# Nanobody mutations at the interface with a CdiA-CT RNase A domain

The target is a bacterial CdiA-CT RNase A domain-containing protein from Alphaproteobacteria.

Target sequence (possibly one domain of the protein): MMERVRKSQWGNLLAHGGLQRDVSFDSRESANDLVNRTLEINAQRVDEVAPGEKDRAYFTTRFGYRTGREAYITKDGVMYMRNTYGVAIYIVRDRRSSRGYHVQSAFPYNEGD

Starting nanobody, numbered sequentially along the chain: QVQLVESGGGLVQPGGSLRLSCAASGFTGRINAMGWYRQAPGKQRELVARFVEDDDTDYADSVKGRFTISGDNAKNTVYLQMNSLKPEDTAVYYCNALQPAPGYRGIIYHYWGQGTQVTVSS

The two are predicted to dock like this:
């Protein structure tokens, strides 16, 4: 189901030429749960960064349920919201972290779309 | 104005090779990832290969050992070397660039090229 984006979100989306998506998890609790699950599913990629030798990694996972929302702009300039069913995570090696990395970005995401 | 321009597609026999190029221009800020996706008729677009700031690569299982992604930071260009091509590799190949904002929420700058057709047919 599509719904129009609120006016304040329009300002954020339009500031960068309308080639952007504004994404959000439903809550901080949902975000923490989904991020932790995505890290666990991609443990091999995480291990390549810590304790491995890569400086960073980016990976996605698709879930069988809604992970969040994204706002996007049609060619006619109308903004709509869609559900997302995936999560993307970007991690960076961080020797100051007890885990050896930190999550630089994590967001709900429909890969390939 | 931001542009991604693909080139190098075409018709090739099974077992042949092609090299795709994607040149990025007009970007401000850091491009965190560039890569290649493909879409065959009636199918969803799928990841083929991704470069993450010249340090991390990711490949679809179906192309591992046959395809190699590489980049030239000086030219803001990524390449996809496709060897041992099969009929199932037939698709439109799209270049993609991604600039996610830091944190757990934000604005994702997501750019697609126009696509280049690859056809593997005897």
């Amino acid at each position: 189901m599509m719904e129009r984006v609120r006016k304040s979100q329009w300002g954020n989306l339009l500031a960068h030429g309308g080639l952007q998506r504004d994404v959000s998890f439903d809550s901080r609790e949902s975000a923490n749960d989904l991020v932790n699950r995505t890290l666990e599913i991609n443990a091999q990629r995480v291990d390549e960064v810590a304790p491995g030798e890569k400086d960073r990694a980016y990976f996605t996972t698709r879930f069988g349920y809604r992970t969040g929302r994204e706002a996007y702009i049609t060619k006619d300039g109308v903004m709509y919201m869609r559900n997302t069913y995936g999560v993307a995570i970007y991690i960076v090696r961080d020797r100051r972290s007890s885990r050896g990395y930190h999550v630089q970005s994590a967001f709900p995401y429909n890969e390939g779309d | 104005q931001v542009q991604l321009v693909e080139s190098g597609g075409g018709l090739v026999q099974p077992g042949g090779s092609l090299r795709l190029s994607c040149a990025a221009s007009g970007f401000t800020g850091r491009i965190n990832a560039m890569g290649w996706y493909r879409q065959a008729p009636g199918k969803q677009r799928e990841l083929v290969a991704r470069f993450v700031e010249d340090d991390d690569t990711d490949y679809a299982d179906s192309v591992k050992g046959r395809f190699t992604i590489s980049g030239d930071n000086a030219k803001n260009t990524v390449y996809l070397q496709m060897n041992s091509l099969k009929p199932e590799d037939t698709a439109v190949y799209y270049c993609n660039a991604l600039q996610p904002a830091p944190g757990y929420r934000g604005i994702i700058y997501h750019y697609w090229g126009q696509g280049t057709q690859v056809t593997v047919s005897s």

All structures and effects described here are predicted by computation, and none has been measured.

## CDR2 and CDR3 contacts

Step 1 changes the binder's Glu53 to Leu, Asp56 to Asn, Ala101 to Leu and Arg105 to Trp. Glu53 forms a salt bridge with target Arg56, and Asp56 with target Arg45 and Lys54, while Ala101 and Arg105 contact target Ser105 and Ser24, respectively. The combination is predicted to be harmful and yields no reliable complex. Removing acids from a basic patch is a plausible cause, though no mutation is isolated.

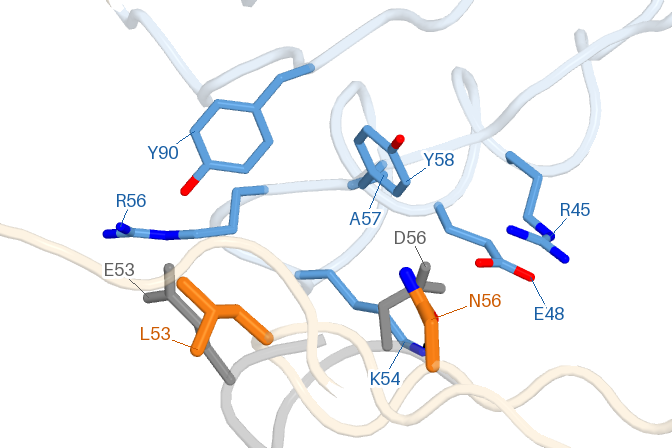
Binder Asp56 to Asn and Glu53 to Leu near target Arg45, Lys54, Arg56 and Tyr90, with old side chains gray, new ones orange and target residues blue. Only one of the repeated predictions is pictured each time, with dashes for its possible hydrogen bonds; only those that persist from model to model count as bonds in the text.

Step 2 changes only Glu53 to Asp, shortening the CDR2 side chain that pairs with target Arg56 and hydrogen-bonds to target Tyr90. This is predicted to be harmless, with no gain, so Glu53 stays. Aspartate makes the same contacts, suggesting that either acid can reach.

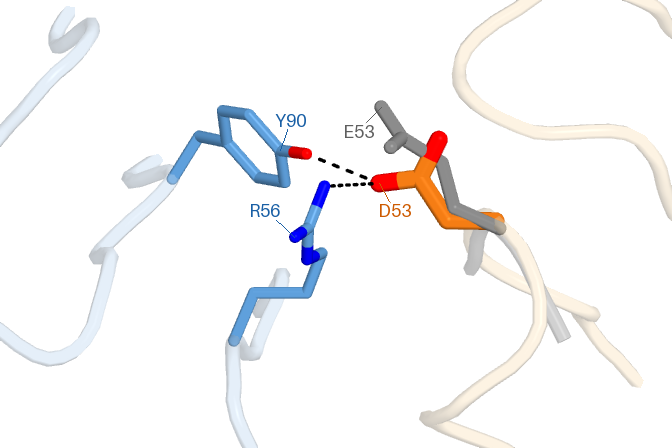
Binder Glu53 to Asp beside target Arg56 and Tyr90.

Step 3 combines Asp58 to Gly, Leu98 to Ile, Tyr104 to Phe and Ile107 to Ser. On the target, Asp58 pairs with Arg45, Leu98 rests against Tyr58, Tyr104 against Val35, Val103 and Ala106, and Ile107 against Gln20. The prediction is that the set is harmful, and the binder's placement becomes uncertain. Losing a salt bridge or nonpolar packing could be responsible. The starting sequence remains the working design.

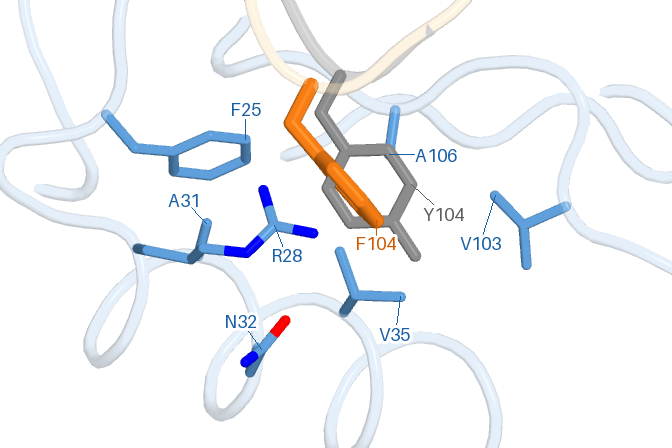
Binder Tyr104 to Phe near target Val35, Val103 and Ala106.

## CDR3 along the target's strands

Step 4 changes Pro102 to Arg at a CDR3 position that only grazes target Gln104 and Ser105. The mutation is predicted to be helpful and enters the working design. Arginine makes equally marginal contact, and the binder's Arg45 stops packing against target Gly112, so the contacts do not explain the gain.

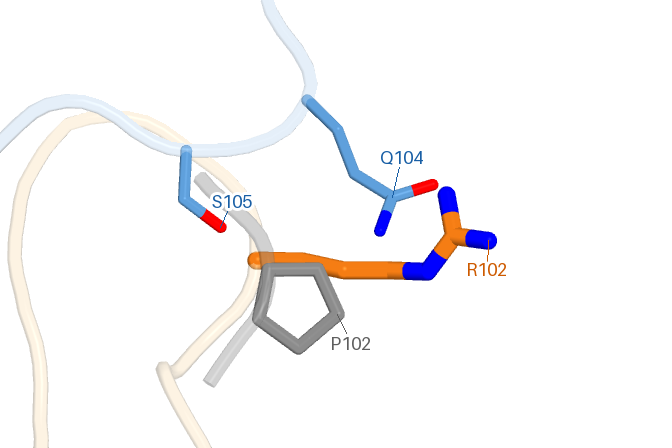
Binder Pro102 to Arg beside target Gln104 and Ser105.

Step 5 changes Gly106 to Ile, where the binder's backbone hydrogen-bonds to that of target Val23. It is predicted to be harmful and is dropped. No dependable structure emerges to show why, although a branched side chain may be difficult to accommodate in this version of the loop.

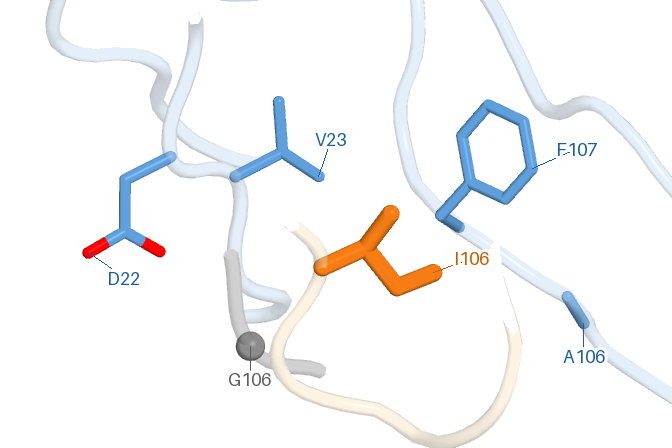
Binder Gly106 to Ile near target Asp22, Val23, Ala106 and Phe107.

Step 6 changes Leu98 to Met at the base of CDR3, where leucine lies against target Tyr58. The swap is predicted to be harmless, but brings no advantage and is not kept. Methionine, longer and more flexible, also reaches target Tyr109, which apparently adds little here.

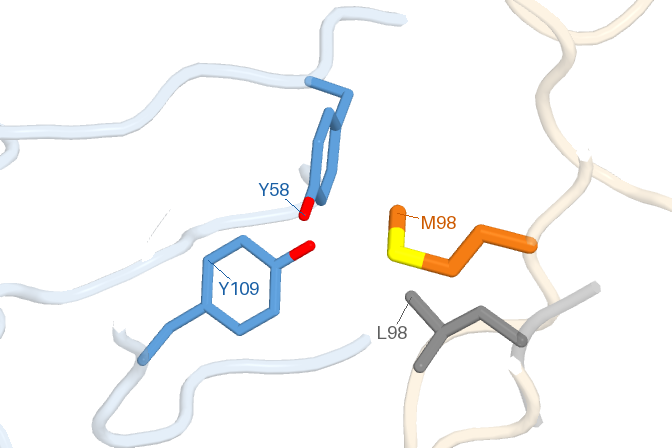
Binder Leu98 to Met with target Tyr58 and Tyr109.

Step 7 changes His110 to Gln. The histidine pairs its backbone with target Leu19, and both packs against and hydrogen-bonds to target Arg21. Predicted to be helpful, this mutation is carried forward. Glutamine retains the backbone pairing and trades the Arg21 contacts for hydrogen bonds to target Tyr109 and the backbone of target Asp113, which the binder's Trp112 releases. A flexible amide may suit these polar partners better than a ring does.

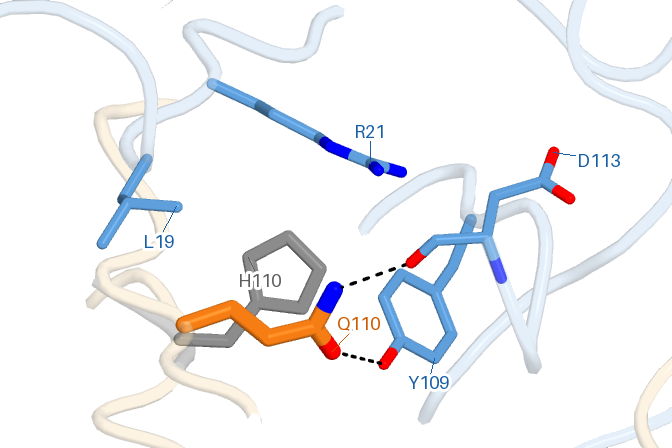
Binder His110 to Gln, with the old binder laid onto the new pose, among target Leu19, Arg21, Tyr109 and Asp113.

## The surfaces around target Tyr58 and Gln20

Step 8 changes Arg50 to Gln and Val52 to Ile in CDR2. Both original residues lie against target Tyr58; Arg50 also forms a salt bridge with target Glu111, and Val52 touches target Tyr90. The pair is predicted to be very harmful, leaves no credible pose and is discarded. Glutamine cannot supply the positive charge and isoleucine may crowd the aromatic rings, but the two effects cannot be separated.

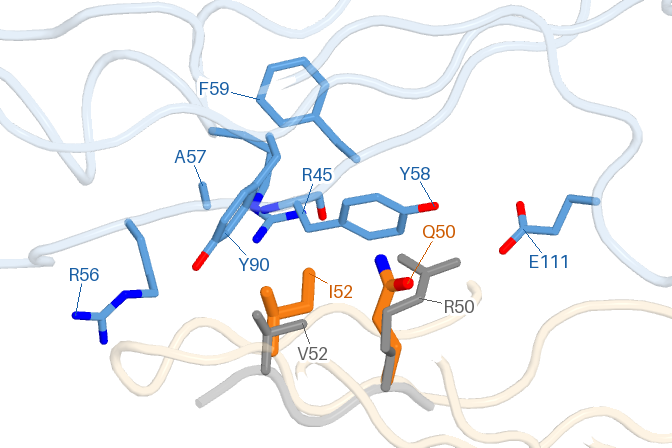
Binder Arg50 to Gln and Val52 to Ile, with the variant laid onto the earlier design's pose, near target Tyr58, Tyr90 and Glu111.

Step 9 changes the binder's Tyr109 to Ser and Tyr111 to Val. The first tyrosine packs against target His16 and Gln20, the second against target Leu19. Together the mutations are predicted to be helpful, and both join the working design. Ser109 only brushes target Leu19 and Gln20, Val111 makes no lasting contact, and the binder's Arg50 gains a hydrogen bond to the backbone of target Tyr58. The binder may settle differently, but the reduced local packing does not itself explain the result.

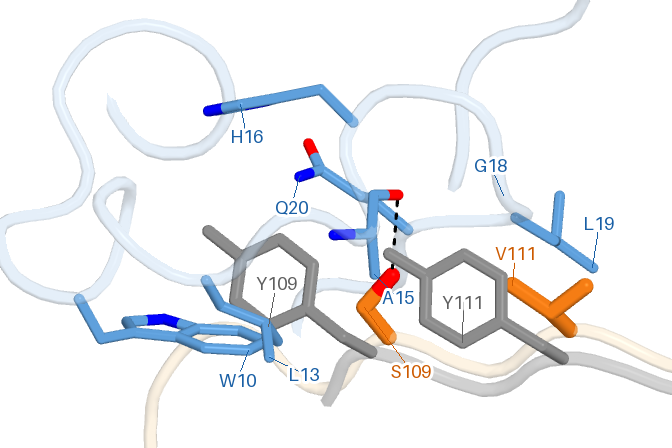
Binder Tyr109 to Ser and Tyr111 to Val near target His16, Leu19 and Gln20.

Step 10 combines Asn32 to Glu, Val52 to Asn and Ile107 to Tyr. Asn32, in CDR1, has no stable contact, whereas Val52 sits against target Tyr58 and Tyr90, and Ile107 against target Gln20 and Asp22. The set is predicted to be severely harmful, with no reliable docking, and is dropped. As in step 8, Val52 is replaced, which hints at a snug nonpolar site without establishing it.

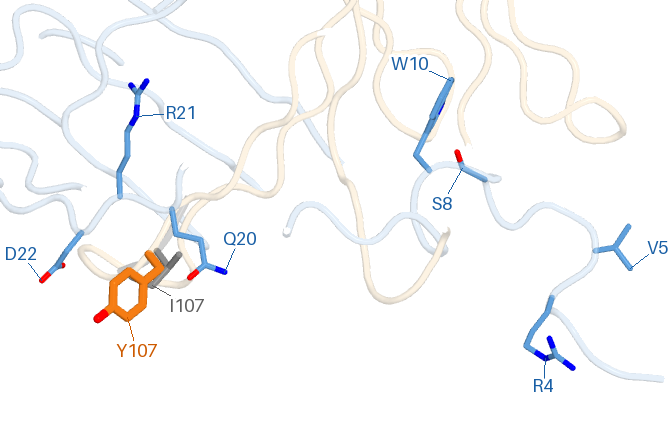
Binder Ile107 to Tyr near target Gln20, Arg21 and Asp22.

Step 11 repeats Gly106 to Ile on the current working design, where the glycine still pairs with the backbone of target Val23. This time it is predicted to be very harmful, and glycine stays. Isoleucine preserves the pairing and packs against Val23, and binder Val2 reaches target His16. However, binder Arg50 loses its hydrogen bond to target Tyr58, while binder Asp55 and Tyr104 stop packing against target Arg56 and Val103, respectively. The local gain seems to come at the cost of fit elsewhere.

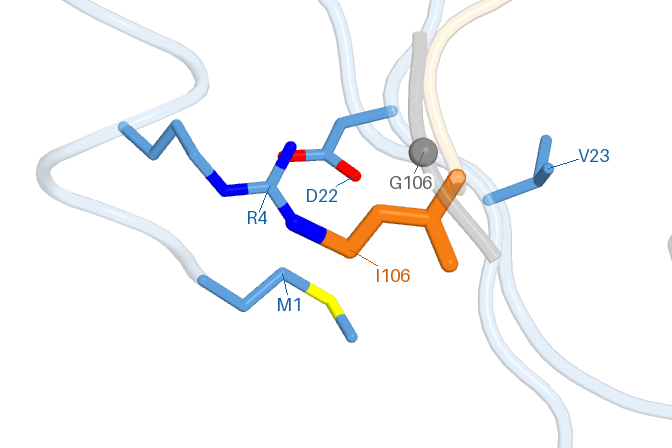
Binder Gly106 to Ile beside target Asp22 and Val23.

Step 12 changes Ser109 to Tyr, restoring the original residue where serine skims target Leu19 and Gln20. The reversal is predicted to be harmless and, lacking any benefit, is not adopted. Tyrosine packs against target Leu13 and Gln20, yet size seems to matter little here. The gain in step 9 may therefore owe more to position 111.

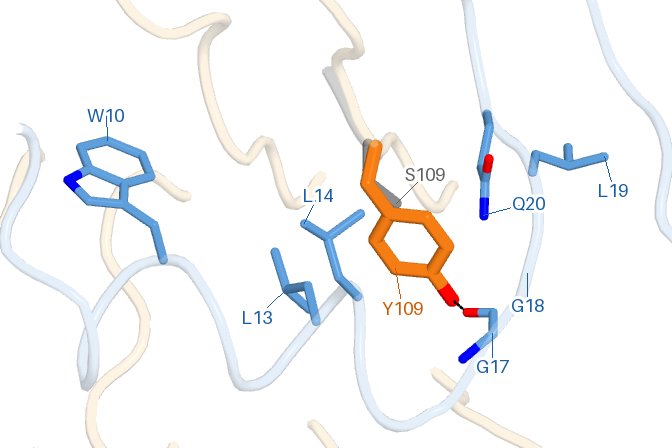
Binder Ser109 to Tyr near target Leu13, Leu19 and Gln20.

Step 13 combines Ala33 to Ile, Leu98 to Met, Ser109 to Tyr and Val111 to Phe. Ala33 and Val111 lack persistent contacts, Leu98 touches target Tyr58, and Ser109 lies lightly on target Leu19 and Gln20. The combination is predicted to be helpful and becomes the working design.

Ile33 now reaches target Tyr58, Met98 spans target Tyr58 and Tyr109, the binder's Tyr109 meets target Gln20, and Phe111 covers target His16, Gly17 and Gly18. Elsewhere, binder Arg45 and Leu47 gain contacts with target Gly112 and Glu111, while binder Gln110 loses its bond to target Asp113. Because Met98 and Tyr109 each made no difference alone, the new packing by Ile33 and Phe111 is a likely source of the gain, though neither is isolated.

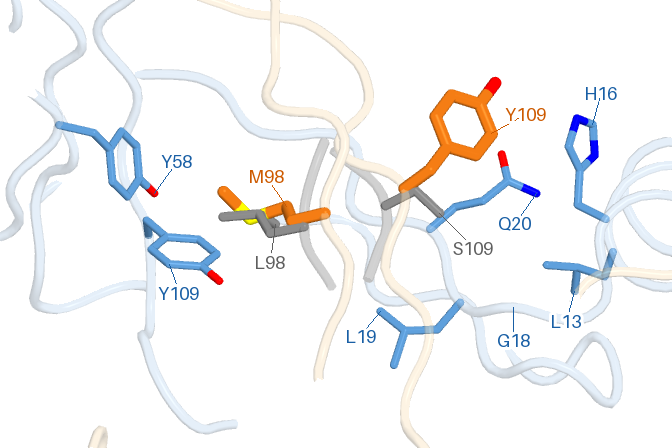
Binder Ser109 to Tyr and Leu98 to Met with target Gln20, Tyr58 and Tyr109.

## CDR2 at the basic patch

Step 14 changes Asp56 to Gln. The aspartate forms salt bridges with target Arg45 and Lys54 and hydrogen-bonds to the backbone of target Tyr58, though it lies near the like-charged target Glu48. The mutation is predicted to be harmful, so Asp56 remains. Glutamine keeps the backbone bond and packs against target Arg45, but the salt bridges vanish, and the neighboring binder Asp55 loses its hydrogen bonds to the target backbone. Attraction to the basic residues probably outweighs repulsion from Glu48, consistent with step 1.

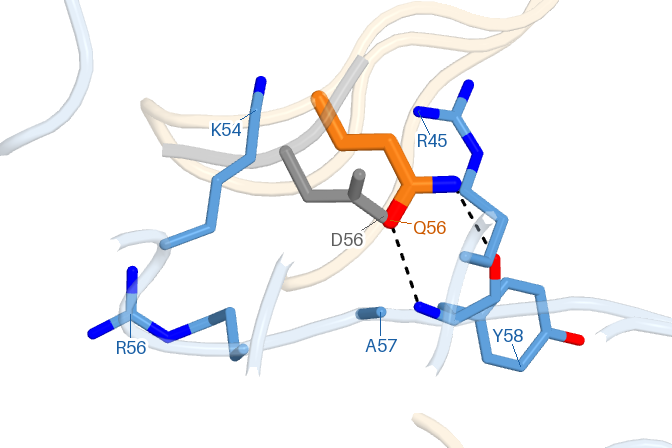
Binder Asp56 to Gln among target Arg45, Lys54 and Tyr58.

Step 15 combines Asp55 to Glu, Thr57 to Pro and Ile107 to Met. The binder's Asp55 hydrogen-bonds to the backbone of target Asp55 and Arg56, Thr57 grazes target Arg45 and Lys54, and Ile107 packs against target Gln20 and Asp22. These mutations are predicted to be harmful together, and none is kept. Glu55 gains a salt bridge with target Arg56 and Met107 adds contact with target Arg21, but Pro57 makes no stable contact and binder Asp56 loses its salt bridge with target Arg45. That loss, shared with step 14, may reflect a reshaped CDR2.

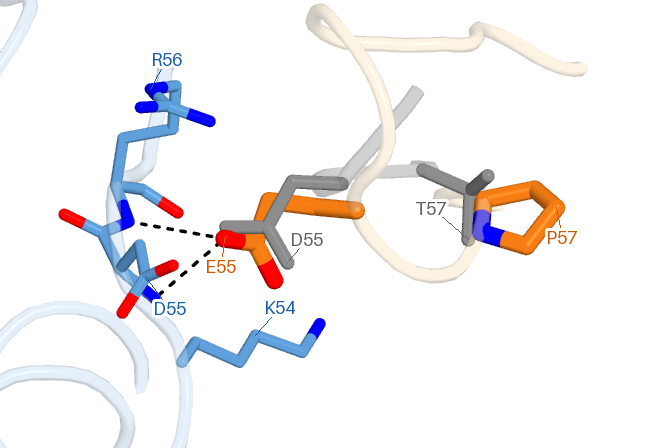
Binder Asp55 to Glu and Thr57 to Pro near target Lys54, Asp55 and Arg56.

## The CDR3 tip

Step 16 combines Pro100 to Ile, Tyr104 to Glu and Gly106 to Ile. Pro100 rests on target Phe107, Tyr104 packs against target Val35, Val103 and Ala106, and Gly106 pairs with the backbone of target Val23. The set is predicted to be helpful and is retained.

Ile100 stays on Phe107, and Glu104 has no lasting contact with the target. Ile106 keeps the backbone pairing and packs against target Val23, Ser105 and Phe107, while binder Ala101 loses its hydrogen bond to Ser105. Since Ile106 alone was predicted to be harmful twice, its effect appears to depend on context. Replacing the proline and tyrosine may let the loop rearrange around it, although the mutations from step 13 could also contribute.

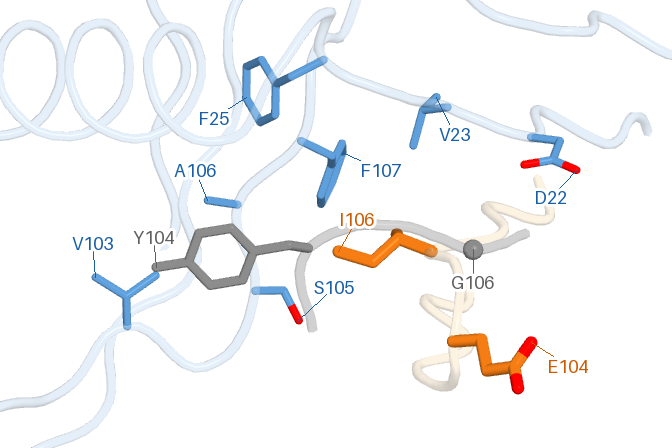
Binder Gly106 to Ile and Tyr104 to Glu near target Val23, Val103, Ser105 and Phe107.

## The overall interface

The design from step 16 is the best overall. It is predicted to be a large improvement on the start, and its interface is modelled with confidence. It carries Ala33 to Ile, Leu98 to Met, Pro100 to Ile, Pro102 to Arg, Tyr104 to Glu, Gly106 to Ile, His110 to Gln and Tyr111 to Phe.

Final sequence: QVQLVESGGGLVQPGGSLRLSCAASGFTGRINIMGWYRQAPGKQRELVARFVEDDDTDYADSVKGRFTISGDNAKNTVYLQMNSLKPEDTAVYYCNAMQIARGERIIIYQFWGQGTQVTVSS

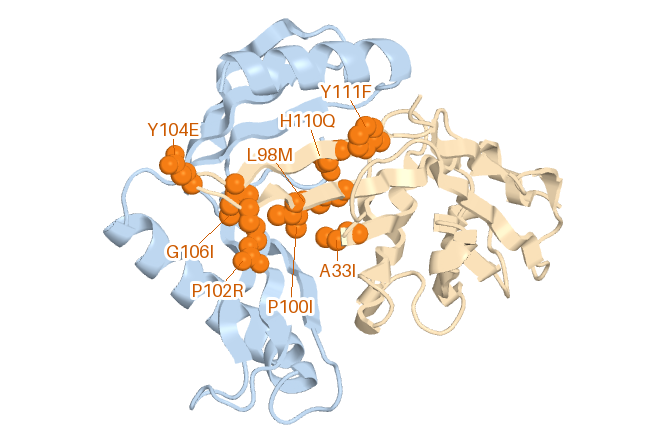
The final complex, with the target pale blue, the binder pale orange and side chains that differ from the start as orange spheres.

The predictions favor an acidic CDR2 facing target Arg45, Lys54 and Arg56. The evidence is clearest for binder Asp56; position 53 accepts either Glu or Asp, and Asp58 provides a further salt bridge. Around target Tyr58, they favor nonpolar side chains at binder positions 33, 52 and 98, with Arg50 pairing with target Glu111.

In CDR3, the favored arrangement bonds the backbone of binder positions 106, 108 and 110 to target Val23, Arg21 and Leu19. Isoleucines at 100, 106 and 108 pack around target Phe107, Gln110 supplies polar contacts, and Phe111 covers the target's His16 to Gly18 loop. Arg is preferred to Pro at binder position 102 for unclear reasons, while position 109 tolerates Ser or Tyr.

The predictions argue against neutralizing binder Asp56, replacing Arg50 and Val52 together, or introducing Ile106 without accompanying changes to the loop. Added local contacts are not enough when the rest of the interface loses its fit.